# Nanobody design against a bacterial RelE/StbE family toxin

The surface this nanobody covers lies near the N-terminus of its target, a bacterial addiction module toxin of the RelE/StbE family. It takes in a β-strand and the two helices that follow, where hydrophobic side chains sit among charged ones. All structures and outcomes here come from computational prediction, and none was measured.

Target sequence: MLKPIHLRLFEKEVVKAKKRGKDIEKLKEVMKLLTLDGPLPPKNRNHKLKGDYVGYWECHIEPDWLLVYKKTETEIIFARTGSHSDLF

Starting nanobody: QVQLVESGGGLVQAGDSLRLSCAASGRSSSDYAMGWFRQALGKEREFVAVIAFSGFFSYYTDSVKGRFTISRDNAKNTVYLQMNSLKPEDTAVYYCARIVNDYFPSRFDASRKSYWGQGTQVTVSS

Structure prediction before any mutation:
């Protein structure tokens, strides 16, 4: 099991998502799977990011609700969450 | 600057409940994760529970899972630890702490230091 780390910006973006009516339980379910270091279902469209985000991954909580994270051998870092336009 | 004041400790019997409170002063304290740590006599301080700034995520040490619940009220700048089904092994001084984890977007830095209050004694007799 990976040790979860939440960046401050990620936490602020969770608050923003909640204010926009997003169901945080959906986000928690994906985060739990990632923390257990298990594969994500295909619907989450998990993939590596490039450019400025080399070393990070992105998956979809919903079609336009993203979770950006990074794994090490022992840790998982939850870095960003939000819509494509808010993040990129 | 931040000051943390713990309260709610006391002497109770095994199986009882207690609710600890941690009042934080300072407007910026609500932007950080908060946690509870404890130190039993003759032992090193250990992590008990942490709650994220948003209030939506919490993590616990294994020995308290299912018995303890951390929560926060950001309007009051207060963090709580509800401790149910207390055991003699839970006897310790409980400390509230502010935990900083600010690593994004450009690079990862070590977490900023935590600050602890004076602590509150919890004693559970059998």
């Amino acid at each position: 099991m990976l040790k979860p780390i939440h960046l401050r910006l990620f936490e602020k973006e969770v608050v923003k998502a909640k204010k926009r009516g997003k169901d945080i339980e959906k986000l928690k379910e994906v985060m739990k799977l990632l923390t257990l270091d298990g594969p994500l279902p295909p619907k989450n469209r998990n993939h590596k990011l490039k450019g400025d985000y080399v070393g990070y991954w992105e998956c979809h909580i919903e079609p336009d609700w993203l979770l950006v994270y990074k794994k090490t051998e022992t840790e998982i870092i939850f870095a960003r969450t939000g819509s494509h336009s808010d993040l990129f | 600057q931040v000051q943390l004041v713990e309260s709610g400790g006391g002497l109770v019997q095994a199986g009882d409940s207690l609710r600890l409170s941690c009042a934080a002063s300072g407007r910026s304290s609500s932007d950080y994760a908060m946690g509870w740590f404890r130190q039993a006599l003759g032992k090193e301080r250990e992590f008990v529970a942490v709650i994220a700034f948003s209030g939506f995520f919490s993590y616990y040490t294994d020995s308290v899972k299912g018995r303890f619940t951390i929560s926060r009220d950001n309007a009051k700048n207060t963090v709580y630890l509800q401790m149910n089904s207390l055991k003699p092994e839970d006897t310790a001084v409980y400390y509230c702490a502010r935990i900083v984890n600010d690593y994004f977007p450009s690079r990862f830095d070590a977490s900023r230091k935590s600050y602890w209050g004076q602590g509150t004694q919890v004693t559970v007799s059998s």

Residues are numbered sequentially along each chain, without an antibody numbering scheme. At the start, the binder's CDR2 lies against the helices and reaches the strand, CDR3 meets the strand, and CDR1 touches target R8. Every change is made to the binder, and each round builds on and is compared with the best design so far.

## Round 1: F56→D

With F56→D in CDR2, predicted affinity decreases sharply. The phenylalanine rests against target V14, K18 and I24, and its backbone hydrogen-bonds to target K28. The aspartate variant cannot be placed reliably on the target. Despite the nearby lysines, a short, charged side chain is probably a poor cover for this largely nonpolar patch. F56 stays.

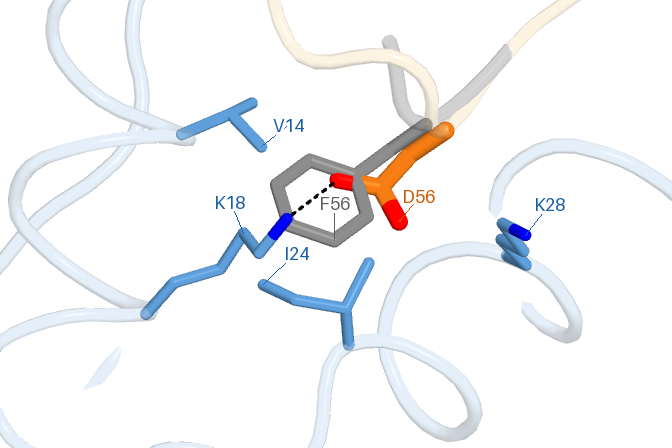
F56→D beside target V14, K18, I24 and K28, with the old side chain in gray, the new one in orange and the target's residues in blue. These views use one predicted model apiece and draw its polar contacts as dashes; the text goes by what most predictions agree on, which may be fewer bonds.

## Round 2: F57→K

F57→K, next along CDR2, brings a large predicted loss. The ring sits between strand and helices, touching target H6, F10, E11, V14, K28 and M31. With lysine, no dependable model of the complex emerges. The likely cost is trading a flat hydrophobic group for a flexible, charged one in a greasy pocket. The change is dropped.

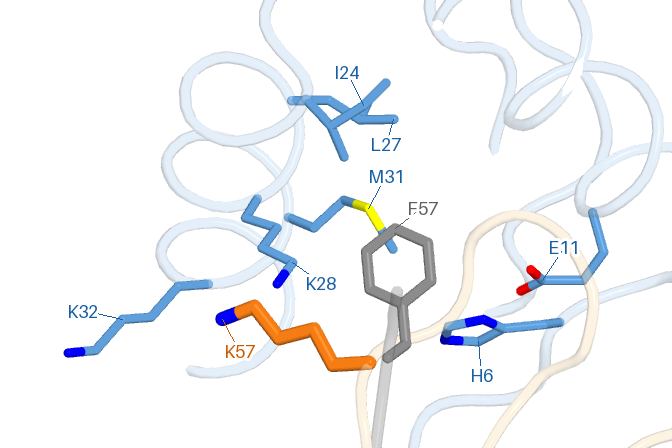
F57→K among target H6, E11, L27, K28 and M31.

## Round 3: D31→W

D31→W in CDR1 leaves computed binding about where it was. The aspartate only grazes target R8, whereas the tryptophan leans on target K12. Contact with a flexible surface lysine may be worth little, and the starting design remains the best so far.

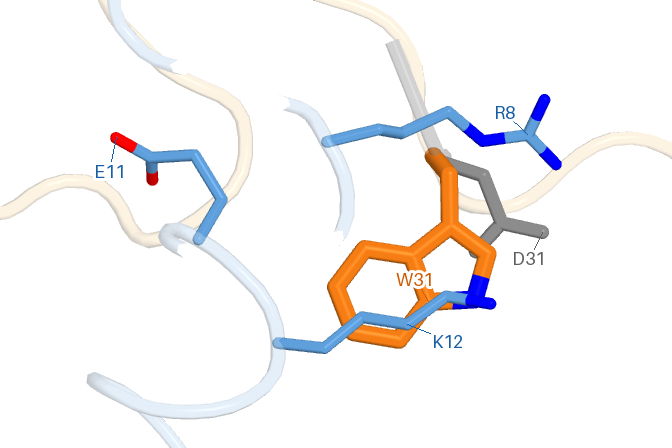
D31→W near target R8, E11 and K12.

## Round 4: F108→W

F108→W in CDR3 gives a better predicted binder. Neither ring makes lasting contact with the target, although binder S54 now touches target V14. The larger ring might alter how the loops sit, but the contacts offer no direct explanation. W108 is carried forward.

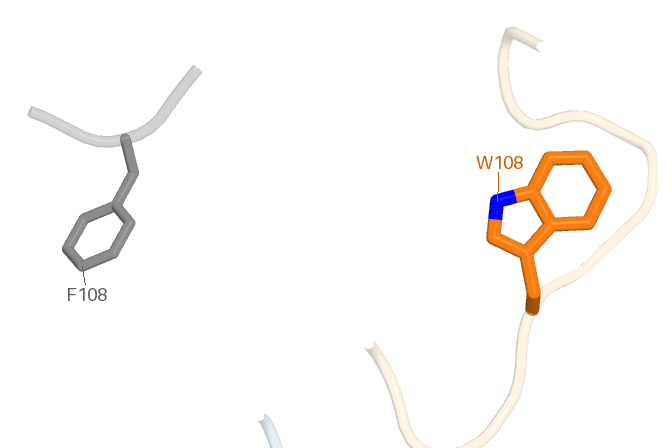
F108→W, with no target residue close enough to be drawn.

## Round 5: A52→N/F53→E/F56→D

The CDR2 combination A52→N/F53→E/F56→D is strongly disfavored by the calculation. Beforehand, A52 touches target E11, F53 lies against target E11 and K12, and F56 covers the patch around target V14. Afterward, the binder's position is uncertain. Making this nonpolar face polar, with an acid near target E11, is a plausible cause. However, F56→D was already a large predicted loss alone, so the other two changes cannot be judged. None is kept.

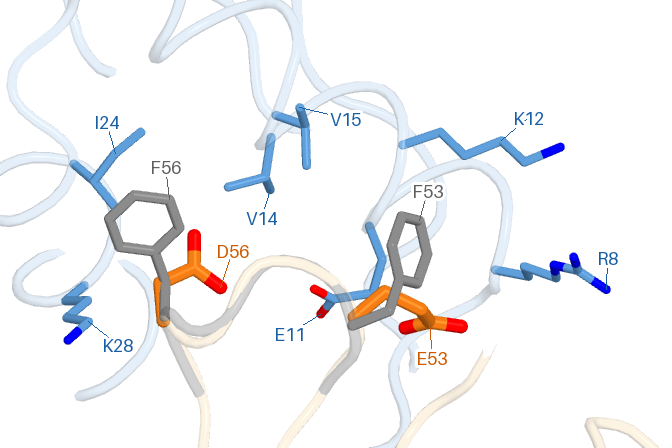
F53→E and F56→D with target E11, K12, V14, I24 and K28.

## Round 6: F57→I

Computed binding goes down steeply with F57→I. The phenylalanine's fit among target H6, F10, V14 and M31 gives way to a complex with no trustworthy arrangement. Isoleucine is hydrophobic too, which suggests that the pocket also needs the reach and flat shape of the ring. F57 is retained.

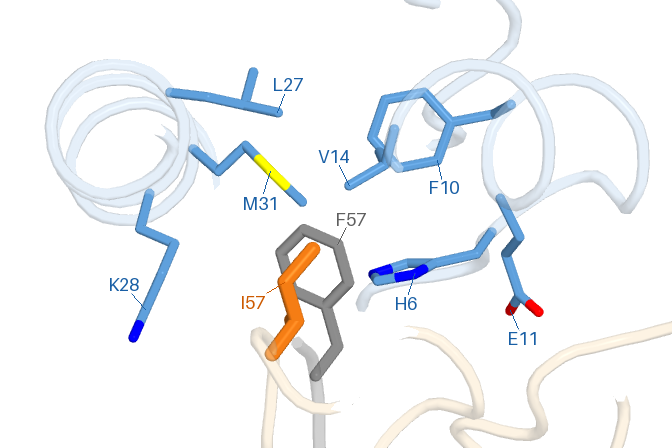
F57→I among target H6, F10, V14, K28 and M31.

## Round 7: P105→G

P105→G in CDR3 makes no appreciable difference to predicted affinity. Proline brushes target P4, and glycine brushes target P4 and I5. Elsewhere, binder R107 gains a salt bridge to target E75 while binder S54 leaves target V14. These shifts may offset each other, and the change is not adopted.

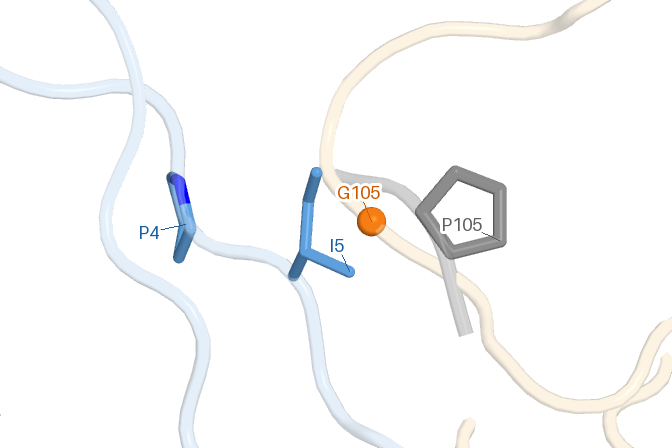
P105→G next to target P4 and I5.

## Round 8: P105→G/S106→L/W108→S

Together, P105→G/S106→L/W108→S in CDR3 yield a predicted gain. Serine 106 touches target P4 and hydrogen-bonds to its backbone through both side chain and main chain. Leucine keeps the main-chain bond and lies against target K3 as well as P4. G105 makes only light contact, and position 108 still has no steady partner. Binder R107 settles against target I5 and pairs with target E75, while in CDR2, A52 and S54 lose their contacts with target E11, and F53 its contact with target K12.

A more flexible loop with extra nonpolar surface may fit the strand better. Glycine alone produced the salt bridge without a predicted gain, and the other changes were not tested singly, so the credit belongs to the set. All three are carried forward.

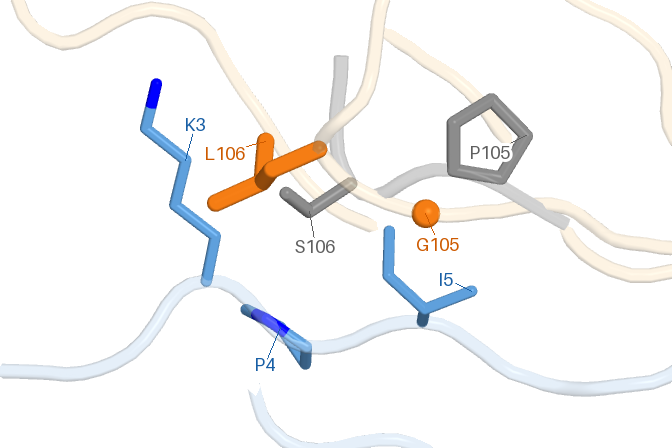
S106→L and P105→G along target K3, P4 and I5.

## Round 9: D102→Y

D102→Y in CDR3 makes a much poorer predicted binder. The aspartate's backbone hydrogen-bonds to that of target R8, whereas the tyrosine rests on target H6. Further backbone bonds vanish, from binder F104 to target H6 and from binder L106 to target P4. In CDR2, F53 and S54 regain contacts with target K12 and E11, respectively. The bulky ring seems to disturb the pairing of CDR3 along the strand, so D102 stays.

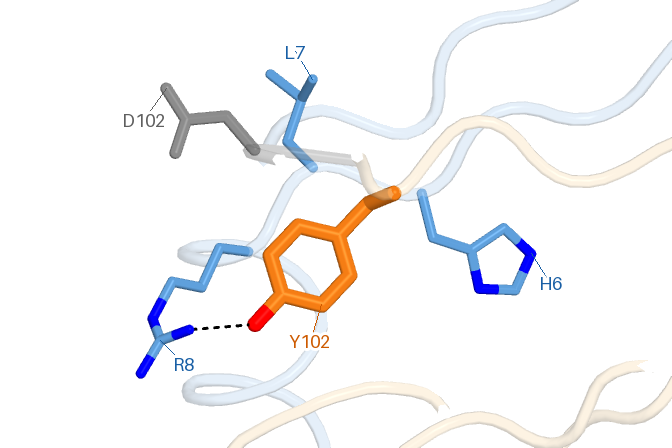
D102→Y beside target H6, L7 and R8.

## Round 10: F56→I

Predicted affinity increases with F56→I in CDR2. Isoleucine keeps the contacts with target V14 and K18 and the backbone hydrogen bond to target K28, but does not reach target I24. The backbone bond from binder D102 to target R8 also goes. These losses do not explain the improvement. Taken with the aspartate result, it suggests that this position needs a hydrophobic side chain but not a ring. I56 is carried forward.

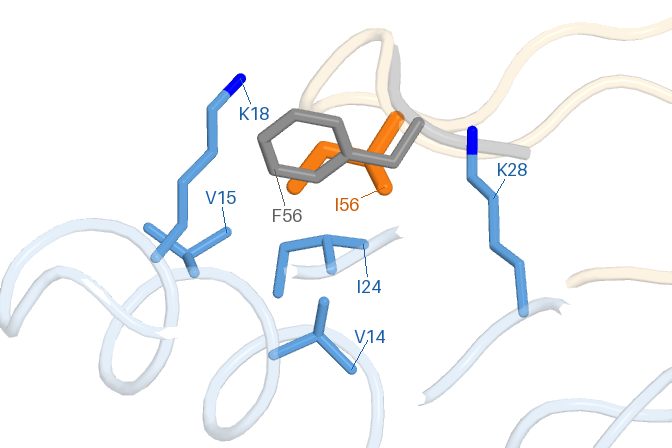
F56→I with target V14, V15, K18, I24 and K28.

## Round 11: K113→Y

K113→Y in CDR3 is favored by the calculation. Neither side chain holds a contact with the target, yet the interface rearranges. Binder Y32 gains contact with target R8, Y103 forms a backbone hydrogen bond with that same residue, and F104 replaces Y103 against target I5. Meanwhile, binder F104 loses its backbone bond to target H6, and F57 no longer touches target E11. The effect is presumably indirect, perhaps through the shape of CDR3. Y113 joins the best design so far.

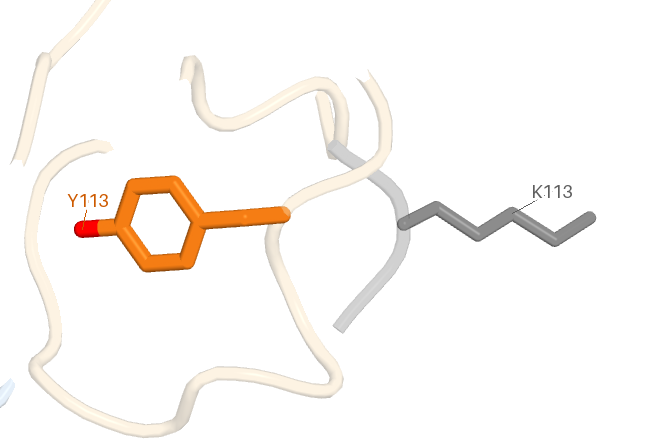
K113→Y, with no target residue near enough to appear.

## Round 12: Y59→L

Y59→L in CDR2 causes a large predicted loss. The tyrosine lies against target P4 and H6 and hydrogen-bonds to the histidine. With leucine, the prediction no longer settles on a credible complex. Leucine has neither the ring nor the hydroxyl, and either could matter. Y59 is retained.

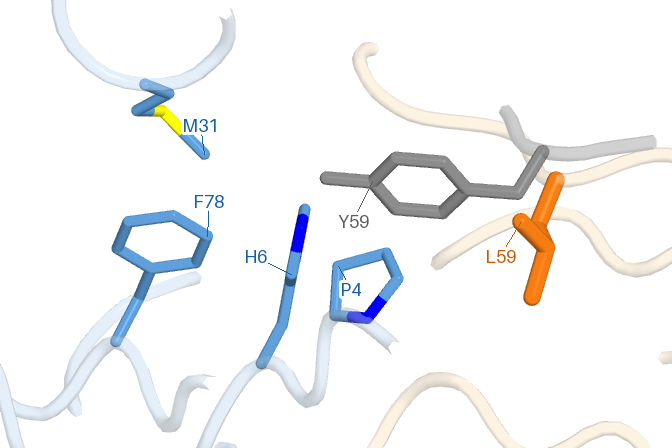
Y59→L near target P4, H6, M31 and F78.

## Round 13: Y32→E

With Y32→E in CDR1, computed binding goes down. The tyrosine's contact with target R8 becomes a salt bridge, and binder D31 also pairs with that arginine while losing its backbone hydrogen bond to it. Binder F53 comes away from target E11 and V15. Salt bridges at the surface compete with water and apparently do not repay the lost packing. The change is dropped.

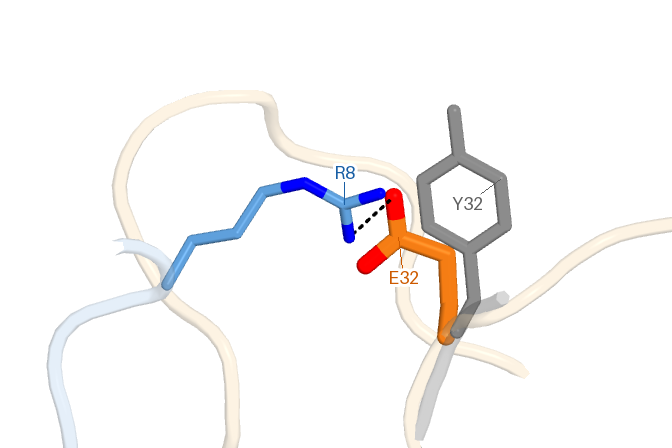
Y32→E beside target R8.

## Round 14: F57→Y

F57→Y lowers predicted affinity greatly. Phenylalanine fits against target H6, F10, V14, K28 and M31, but the tyrosine variant has no reliable placement. The only addition is a hydroxyl, so the pocket probably lacks either room or a hydrogen-bonding partner for it. F57 stays.

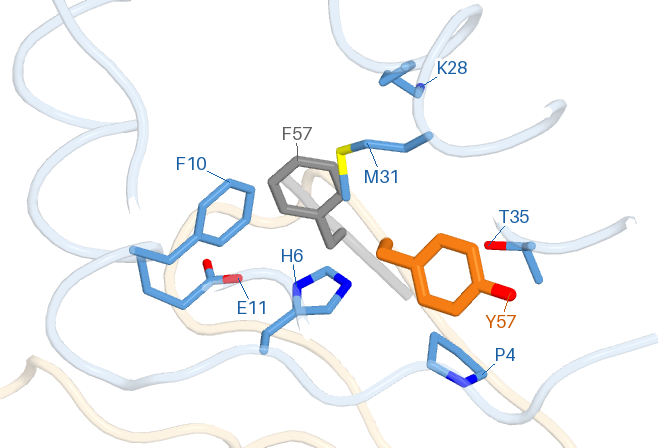
F57→Y among target H6, F10, K28, M31 and T35.

## Round 15: F57→W/Y103→H/R107→K

F57→W/Y103→H/R107→K, spanning CDR2 and CDR3, gives a far poorer predicted binder. Tryptophan keeps most of the pocket contacts and hydrogen-bonds to target E11, but loses target F10. Histidine touches target L7 and lacks the tyrosine's backbone bond to target R8. Lysine stays against target I5 without the arginine's salt bridge to target E75.

Elsewhere, binder I56 loses its bond to target K28 and F104 leaves target I5 and L7, though D102 gains contact with target R8. An oversized ring would fit the pattern at position 57, but both loops are disturbed and no single change can be blamed. None is kept.

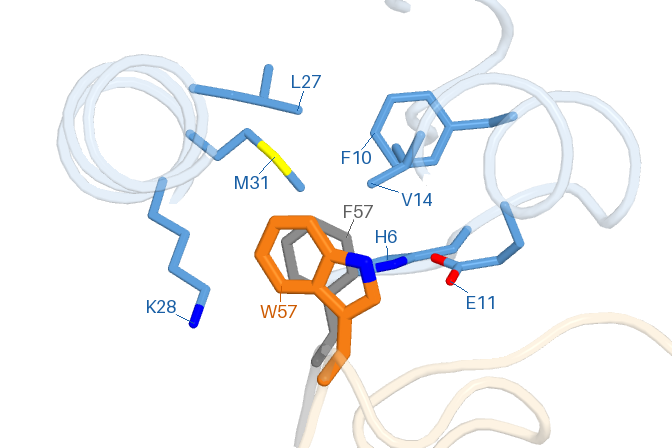
F57→W among target H6, F10, E11, V14, K28 and M31.

## Round 16: Y59→P

Y59→P is disfavored by the calculation. Proline makes no lasting contact where tyrosine engages target P4 and H6, and binder D109 loses its salt bridge to target K3. Binder I56 gains contact with target V15, and F57 with target E11. As with leucine, losing the ring and its hydrogen bond is the likely cost, although the contacts do not show why the predicted loss is smaller here. Y59 remains.

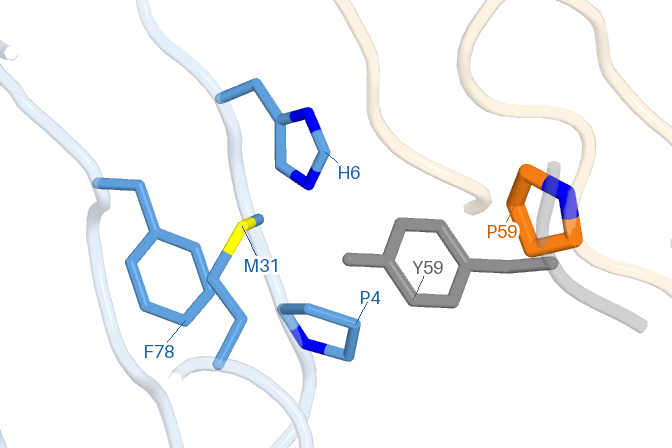
Y59→P near target P4, H6, M31 and F78.

## The resulting design

The best design overall comes from round 11. It differs from the start by F56→I/P105→G/S106→L/F108→S/K113→Y and is a much better predicted binder, with a confidently modelled interface.

Final nanobody: QVQLVESGGGLVQAGDSLRLSCAASGRSSSDYAMGWFRQALGKEREFVAVIAFSGIFSYYTDSVKGRFTISRDNAKNTVYLQMNSLKPEDTAVYYCARIVNDYFGLRSDASRYSYWGQGTQVTVSS

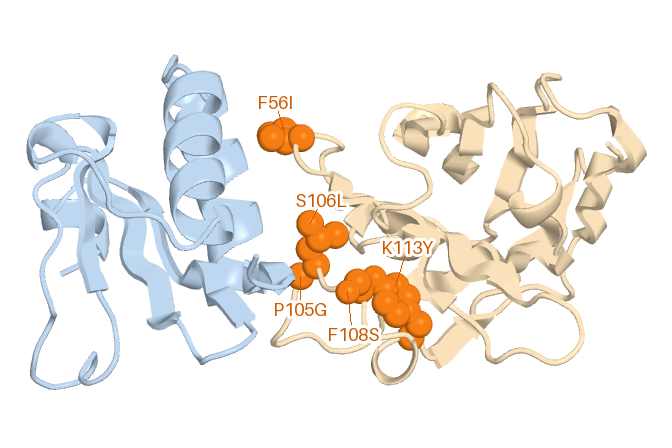
The whole final complex, with the target in pale blue, the binder in pale orange and the side chains that differ from the start as orange spheres.

## What this target wants from a binder

The predictions favor a hydrophobic CDR2 anchored by F57 in the pocket formed by target H6, F10, V14, K28 and M31. No replacement tried there is tolerated, even the closely related tyrosine. Binder position 59 is best left as tyrosine, whose ring and hydrogen bond engage target H6. Position 56 suits a nonpolar side chain over target V14, with isoleucine preferred to phenylalanine. Binder F53 covers target E11, K12 and V15, and at position 32 tyrosine is favored over glutamate against target R8.

The calculation also favors a CDR3 that runs along the target's strand. In the final model, binder Y103 makes a backbone bond with target R8, G105 and L106 do so with target H6, and F104 covers target I5 and L7. Binder R107 and D109 form salt bridges with target E75 and K3, respectively, although D109 also sits near the like charge of target E75. Positions 108 and 113 show that changes away from the contact surface can raise predicted affinity too.

The predictions argue against charge at binder positions 56 and 57, removal of the tyrosine at 59, and a bulky ring at 102. They also caution against giving up packing for a salt bridge, even where the target offers an opposite charge.